Editing a minibinder against a Myxococcota phosphohistidine phosphatase

The target was a phosphohistidine phosphatase from Myxococcota.

Target sequence: MQLWIIRHAIAAELGADGDDAARALTRRGRRRFRAGAAGLGAVGVGVTRVLHSPWRRAAETAHLLRPLLRGPREGALVASELLCASPGAALLSQLAVHGAAGGLAVVGHEPWLGELAAWLAFGDARHAAAIPLKKGGVVALDGTPTPGGMSVRALLPPRLLRQLGRRRR

Starting binder sequence: MSEKEKVEKANKLSKEVEELSKKVLKGDKKAIKKLKKATKELEKVYKSIDFDSLDLQQRSFKELFKFLIKIGKKVLKDNS

Predicted starting complex, target first:
Amino acid sequence: MQLWIIRHAIAAELGADGDDAARALTRRGRRRFRAGAAGLGAVGVGVTRVLHSPWRRAAETAHLLRPLLRGPREGALVASELLCASPGAALLSQLAVHGAAGGLAVVGHEPWLGELAAWLAFGDARHAAAIPLKKGGVVALDGTPTPGGMSVRALLPPRLLRQLGRRRR
Amino acid sequence: MSEKEKVEKANKLSKEVEELSKKVLKGDKKAIKKLKKATKELEKVYKSIDFDSLDLQQRSFKELFKFLIKIGKKVLKDNS
């Protein structure tokens, strides 16, 4: 399967009621991520499903990925609480289920996305610190969603993604 | 060797470093010597690449090669 691990876009500081889960994307964060998603589209990235943390900034980021959807849009964005904690076997099972129909994007938070990528690629989350995943950045994996069963295909910083979206090629 | 050929060589070496790193992490001690050689060769080729002369898509490999060099070195350090 093809897996796109995506850190949510730039979000506002702590909200009016102090609820971290309710922090929304900034206007700049939304604009920059939309340009980055266009960059993914320009190089041929498509997904049939987006699995995302239910926290507002991740959910809003997932909605900005709609132009990359291939196939039915109804039910294509799926919330998962498992992206709000350290990755475990249940999350890997979700990746297998939701990735069966085509490419899968997951939208979540550090440090847990770095742990997930390292676990999938090397069988051990301890290499998470070597994975440079900025807000709006993407790690591309390919393979089987089991520990050590995937290979890293690309590391795509958000600035590079925006540049790819501006090129005519 | 052209810059494009250097990128193709580095890409092949990066896949080898990744595969050998997985073997070493699973306890295959025979892969350690091969990983050391592949990591050194990848770093040598990586340092010879003028990424600024490449198109944006080829330039995107810079982060991948840098990452896999770091992984190869760390796996060797932890298992030497």
């Amino acid at each position: 399967m093809q897996l796109w691990i995506i850190r949510h876009a730039i979000a506002a500081e702590l909200g009016a009621d102090g609820d971290d889960a309710a922090r929304a994307l900034t206007r700049r964060g939304r604009r920059r991520f939309r340009a980055g998603a266009a960059g993914l589209g320009a190089v041929g990235v498509g997904v049939t499903r987006v699995l995302h943390s239910p926290w507002r900034r991740a959910a809003e980021t997932a909605h900005l990925l709609r132009p990359l959807l291939r196939g039915p849009r109804e039910g294509a964005l799926v919330a998962s609480e498992l992206l709000c904690a350290s990755p475990g076997a249940a999350l890997l099972s979700q990746l297998a289920v939701h990735g069966a129909a085509g490419g899968l994007a997951v939208v979540g938070h550090e440090p847990w996305l770095g742990e997930l990528a390292a676990w999938l690629a090397f069988g051990d989350a301890r290499h998470a610190a070597a994975i440079p995943l900025k807000k709006g950045g993407v790690v591309a994996l390919d393979g089987t969603p089991t520990p050590g069963g995937m290979s890293v295909r690309a590391l795509l910083p958000p600035r590079l993604l925006r540049q790819l979206g501006r090129r005519r090629r | 060797m052209s810059e494009k050929e250097k990128v193709e060589k580095a890409n092949k070496l990066s896949k080898e470093v990744e595969e050998l790193s997985k073997k070493v992490l699973k306890g295959d001690k025979k892969a350690i010597k091969k990983l050391k050689k592949a990591t050194k060769e990848l770093e040598k080729v990586y340092k010879s690449i003028d990424f600024d002369s490449l198109d944006l898509q080829q330039r995107s490999f810079k982060e991948l090669f840098k990452f896999l060099i770091k992984i190869g070195k760390k796996v060797l350090k932890d298992n030497s």

Every structure here was computed, so read each effect on binding as a prediction rather than a measurement.

The first mutant had leucine in place of Ser60, a residue on the binder's third helix that touched target Leu160. It was predicted to bind more tightly and became the template, the best design so far and the base for further edits. Leu60 reached target Leu156, Leu160 and Leu164, probably covering this hydrophobic patch better than a small, polar serine could.

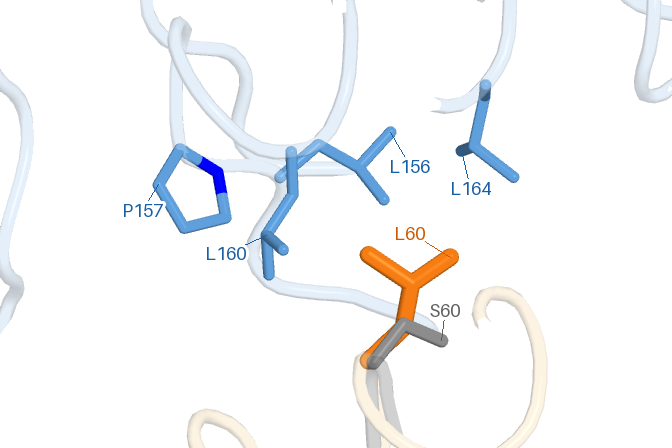
Leucine (orange) in place of Ser60 (gray), with target Leu156, Pro157, Leu160 and Leu164 in blue. Here and below, any dashes link polar atoms that lie close in one sampled model; the discussion ignores those that don't recur across predictions.

Next came leucine in place of Gln57, which lay on the same helix against target Val43. Predicted affinity was about the same, so the template stayed. Leu57 met target Leu164 instead, apparently trading one contact for a comparable one.

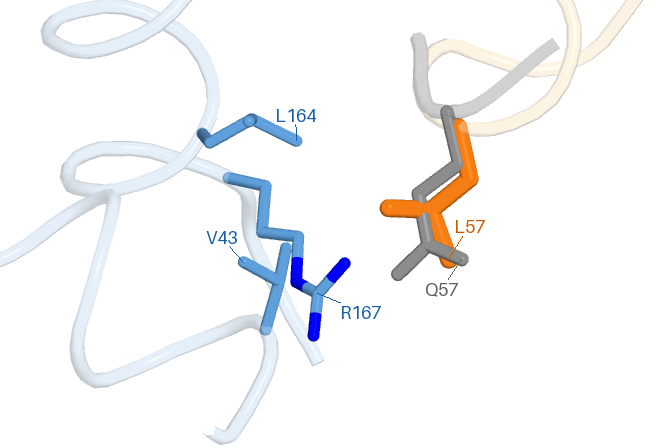
Leucine in place of Gln57, with target Val43, Leu164 and Arg167.

On the binder's first helix, serine went in place of Lys22, which hydrogen-bonded to target Ser151 and the backbone of Met150. This edit was expected to reduce affinity sharply and was dropped. The mutant could not be placed reliably on the target; serine was presumably too short to keep those bonds.

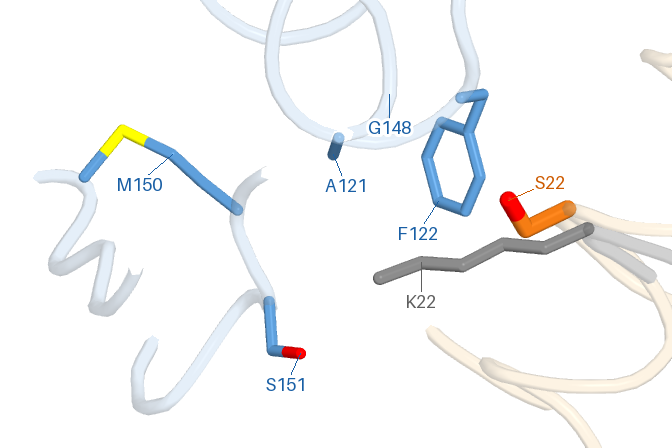
Serine in place of Lys22, with target Phe122, Met150 and Ser151.

Arginine was tried in place of Glu63, a third-helix residue resting on target Leu155 and Pro157. Predicted binding hardly moved, and glutamate was retained. Arg63 still touched Pro157, suggesting that the sign of the charge mattered little here.

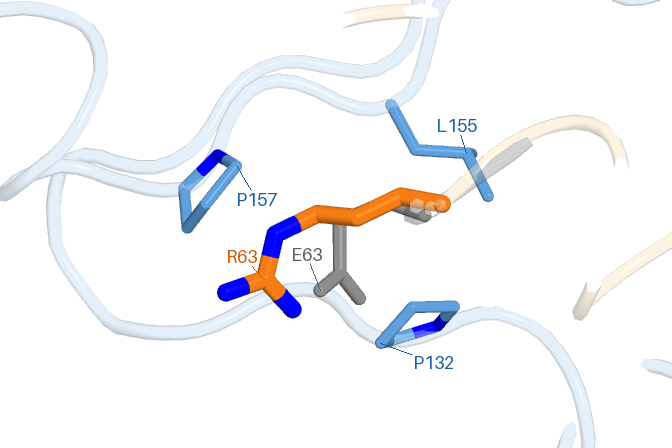
Arginine in place of Glu63, with target Pro132, Leu155 and Pro157.

Another mutant put methionine in place of Glu63, again beside target Leu155 and Pro157. It was a poorer predicted binder and was set aside. Met63 only grazed those residues, so this spot may suit a polar side chain that can lean on Pro157 while staying hydrated.

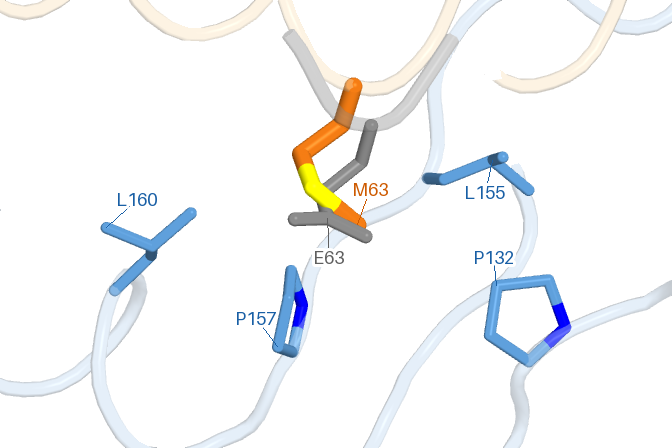
Methionine in place of Glu63, with target Leu155, Pro157 and Leu160.

Glutamine then went in place of Glu18, which reached from the first helix to touch target Ser151 and hydrogen-bond to the backbone of Val152. The mutant was predicted to bind much more tightly and became the template. Gln18 kept those interactions and added packing against target Phe122 and Val152, while binder Leu25 picked up target His127. A neutral amide probably cost less to bury beside hydrophobic groups than a charged carboxylate did.

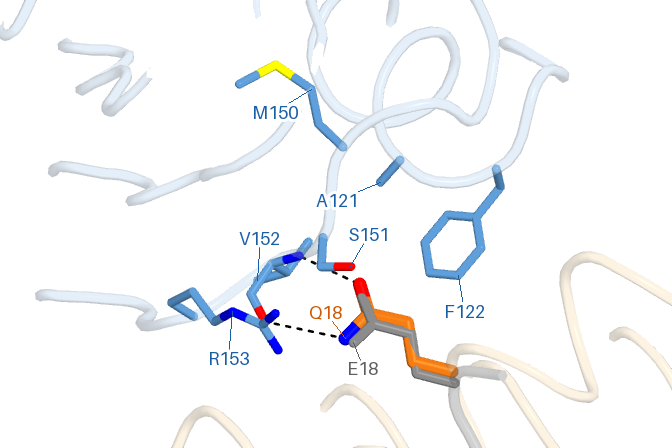
Glutamine in place of Glu18, with target Phe122, Ser151 and Val152.

The next edit was phenylalanine in place of Ile71, a third-helix residue lying against target Phe122 and His127. It left predicted affinity essentially unchanged and was not adopted. The ring also reached target Ala130, but binder Gln18 and Leu25 lost Phe122, and binder Phe67 lost target Val152. The gain and losses may have cancelled.

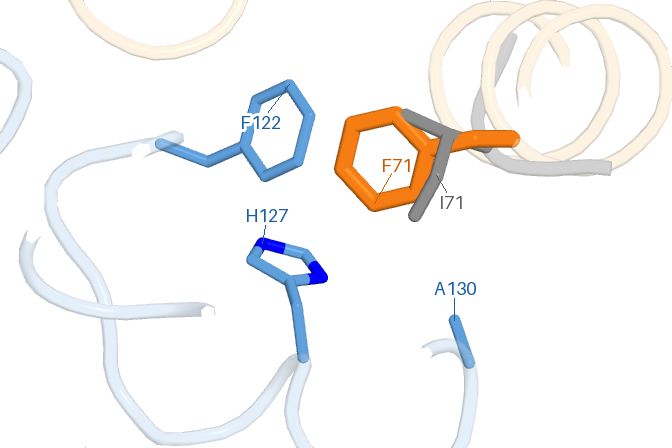
Phenylalanine in place of Ile71, with target Phe122, His127 and Ala130.

Proline was put in place of Leu56, which sat early in the third helix against target Gln163, Leu164 and Arg167. This was predicted to impair binding, so leucine stayed. Pro56 merely brushed Leu164, and binder Lys15 came close to the similarly charged target Arg153. Proline probably lacked the reach of leucine and may also have disturbed the helix.

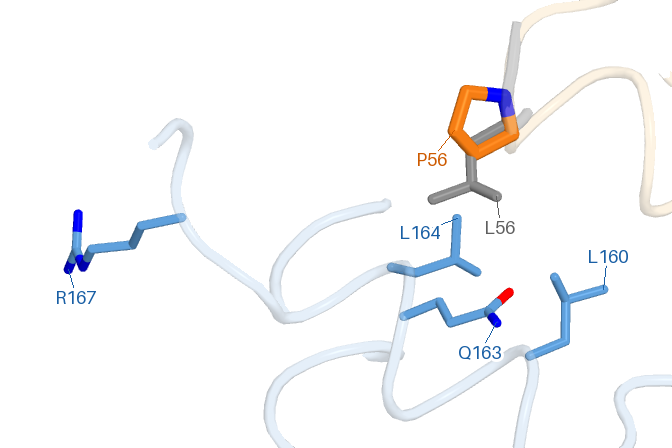
Proline in place of Leu56, with target Gln163, Leu164 and Arg167.

Valine followed in place of Gln57, which in this template had only glancing contact with target Val43 and Leu164. The mutant was predicted to bind about as well and was not kept. Val57 just skimmed Leu164, consistent with a peripheral position that contributed little.

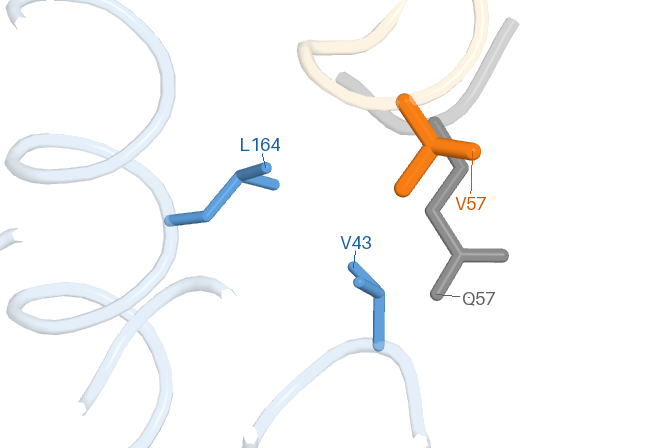
Valine in place of Gln57, with target Val43 and Leu164.

Serine in place of Leu60 restored the starting residue where leucine had contacted target Leu156, Leu160 and Leu164. This mutant was predicted to bind more weakly, and Leu60 remained. Serine scarcely reached the patch, supporting the idea that hydrophobic bulk was useful there.

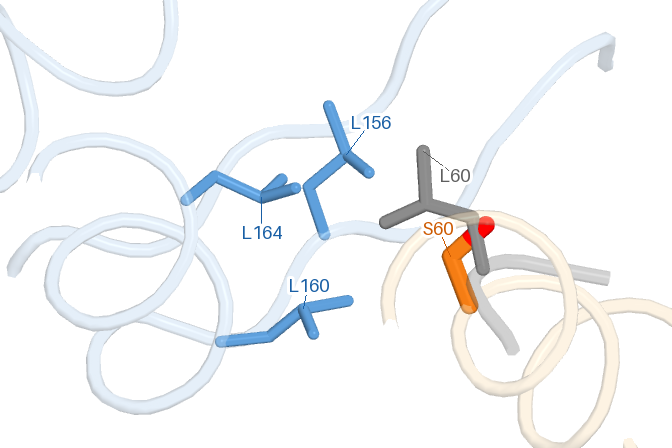
Serine in place of Leu60, with target Leu156, Leu160 and Leu164.

A double mutant combined methionine in place of Gln57, which grazed target Val43 and Leu164, with phenylalanine in place of Ile71, which touched target Phe122 and His127. No clear change in binding was predicted, and the template stood. Met57 settled on Val43 and Phe71 added target Ala130, but binder Gln18 and Leu25 again lost Phe122, and binder Glu19 lost its hydrogen bond to target Ser151. The new contacts seemed to come at the first helix's expense.

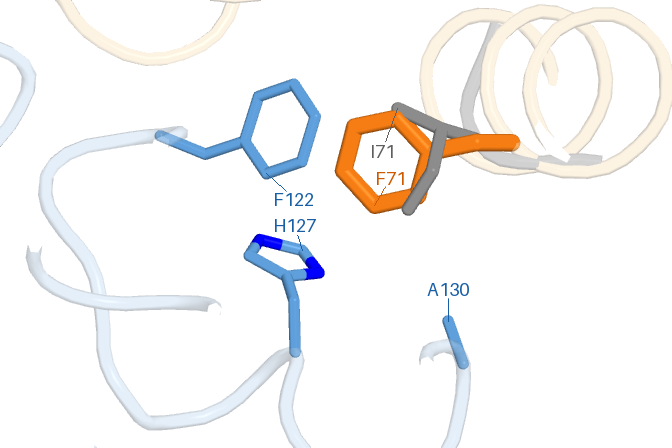
Phenylalanine in place of Ile71, with target Phe122, His127 and Ala130.

Another pair on the third helix was arginine in place of Leu56 and glutamate in place of Lys74. The leucine had rested on target Gln163, Leu164 and Arg167, and the lysine on target His127. Expected affinity stayed about level, so the pair was not taken up. Arg56 shifted to target Arg168, Glu74 hydrogen-bonded to His127, and binder Lys70 gained target Ala130. The edits could each have been neutral or could have offset one another.

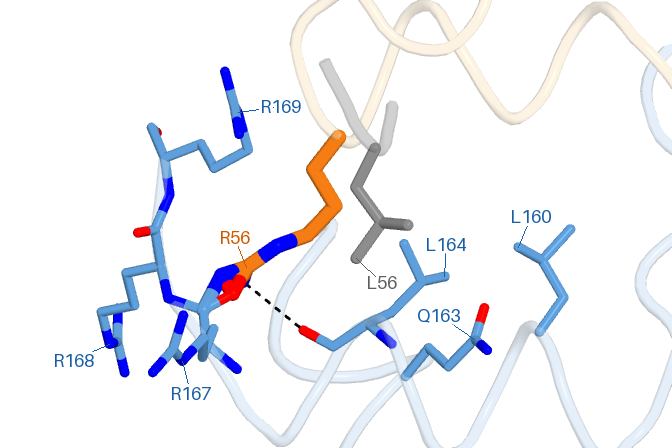
Arginine in place of Leu56, with target Gln163, Leu164, Arg167 and Arg168.

Phenylalanine was then tried in place of Leu56, facing target Gln163, Leu164 and Arg167 as before. The edit was expected to reduce affinity and was discarded. Phe56 touched target Leu160, Gln163 and Leu164 but lost Arg167, and binder Lys15 again neared target Arg153. The rigid ring may have fitted this surface less well, so hydrophobicity alone did not seem sufficient.

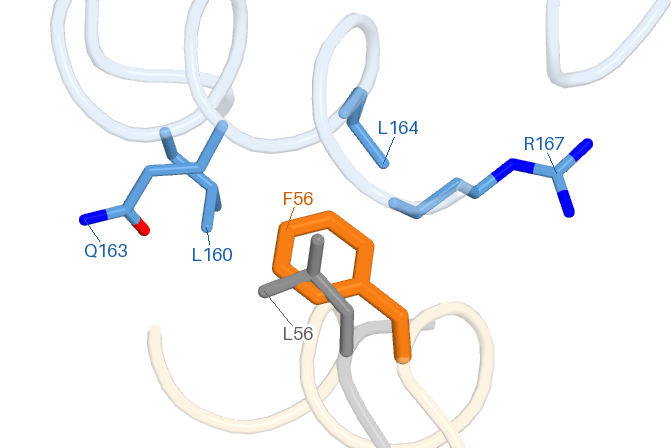
Phenylalanine in place of Leu56, with target Leu160, Gln163, Leu164 and Arg167.

Valine went in place of Leu68, a third-helix residue in faint contact with target Phe122. The result was an equivalent predicted binder, and the template was unchanged. Val68 had no consistent target partner, and contacts were both gained and lost along the first helix. Position 68 probably added little to the interface directly.

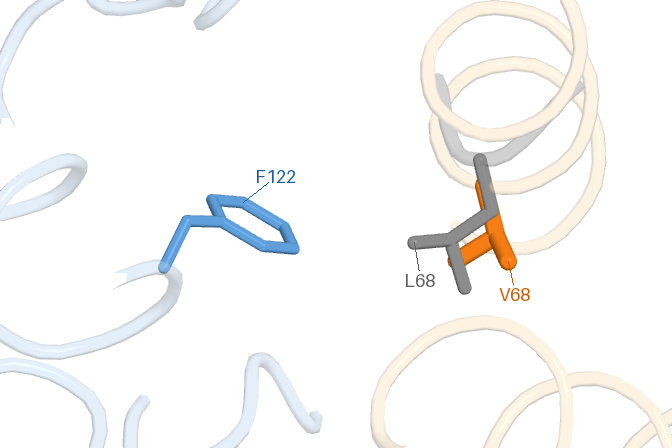
Valine in place of Leu68, with target Phe122.

The next mutant carried glutamate in place of Lys15, on the first helix, and glutamate in place of Lys74. Lys15 had only brushed target Arg153, while Lys74 lay against target His127. Together the edits were expected to enhance affinity, and both entered the template. Glu15 formed a salt bridge with Arg153, Glu74 hydrogen-bonded to His127, and binder Lys70 gained target Ala130. Turning a like charge into an opposite one plausibly helped, but neither edit was tested alone, so the credit belonged to the pair.

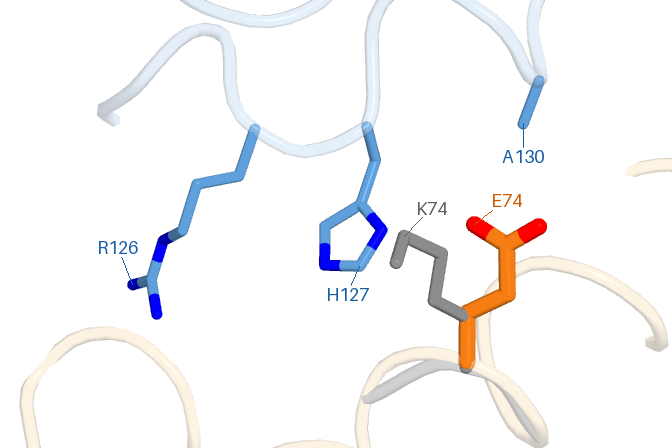
Glutamate in place of Lys74, with target Arg126, His127 and Ala130.

Glutamate was also tried in place of Lys22, which now touched target Phe122 besides hydrogen-bonding to Ser151 and the Met150 backbone. This was predicted to impair binding severely, and lysine stayed. Glu22 lay against target Phe122 and Gly148 without those hydrogen bonds, and binder Glu19 lost its own bond to Ser151. Taken with the serine mutant, this suggested a need for a long hydrogen-bond donor, perhaps a positively charged one.

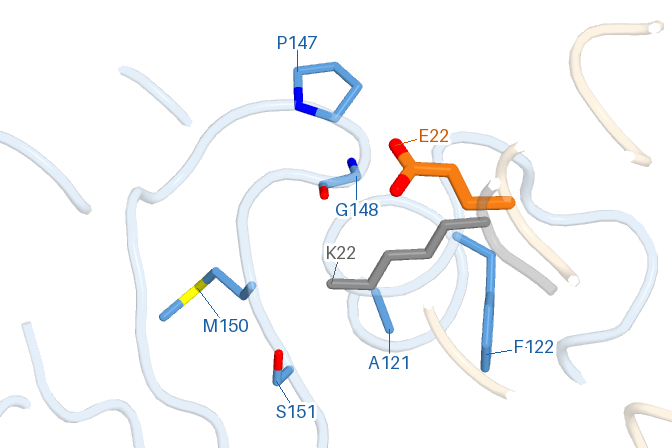
Glutamate in place of Lys22, with target Phe122, Gly148, Met150 and Ser151.

Leucine in place of Gln57 was paired with aspartate in place of Gln58. Gln57 had touched target Val43, whereas its neighbor had no stable hold on the target. Predicted binding was much the same, and neither edit was kept. Leu57 still met Val43 and Asp58 found no regular partner, which probably explained the lack of change.

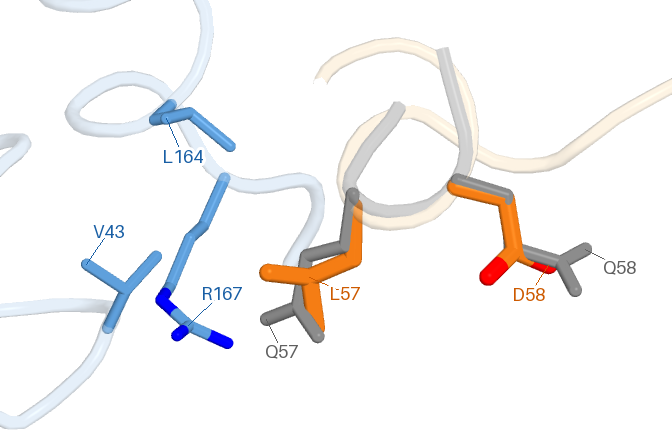
Leucine in place of Gln57 and aspartate in place of Gln58, with target Val43, Leu164 and Arg167.

Aspartate went in place of Glu15, the salt-bridge partner of target Arg153. The edit made no appreciable difference to predicted affinity, so glutamate remained. Asp15 preserved the bridge, implying that either length of acidic side chain could serve.

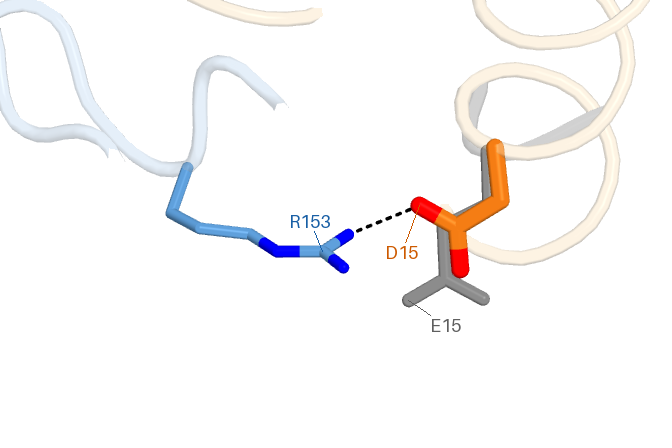
Aspartate in place of Glu15, with target Arg153.

The best design overall had glutamate in place of Lys15, glutamine in place of Glu18, leucine in place of Ser60 and glutamate in place of Lys74. It was predicted to bind far more tightly than the starting binder, and its interface was modeled with confidence.

Final binder sequence: MSEKEKVEKANKLSEEVQELSKKVLKGDKKAIKKLKKATKELEKVYKSIDFDSLDLQQRLFKELFKFLIKIGKEVLKDNS

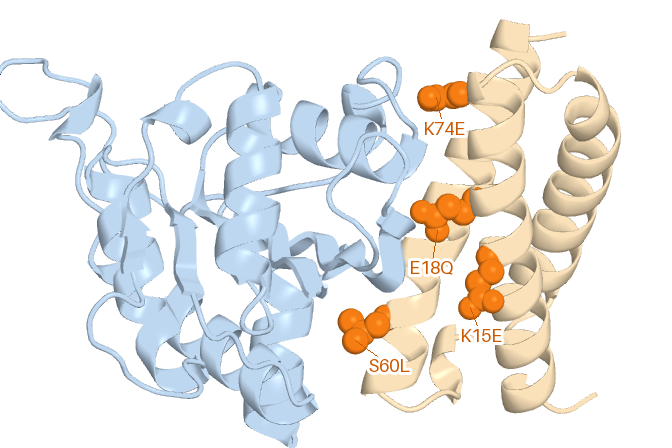
The final complex, with the target pale blue, the binder pale orange and the side chains that differ from the start as orange spheres.

On the binder's first helix, the predictions favored precise polar contacts: neutral Gln18, bonding to the backbone of target Val152 beside Phe122, and long, positive Lys22, reaching target Met150 and Ser151. These positions produced the largest predicted effects. Acidic residues at binder positions 15 and 74 were favored as a pair, opposite target Arg153 and His127.

On the third helix, the predictions favored leucines at 56 and 60 against the target surface around Leu160 and Leu164, and a charged residue of either sign at 63. Binder Leu25, Leu64, Phe67 and Ile71 supplied hydrophobic packing around target Phe122, His127 and Val152, though of these only Ile71 was varied. Edits at binder positions 57, 58, 68 and 71 offered no predicted gain. The choices to avoid, by these predictions, were serine or glutamate at 22, glutamate at 18, proline or phenylalanine at 56, serine at 60 and methionine at 63.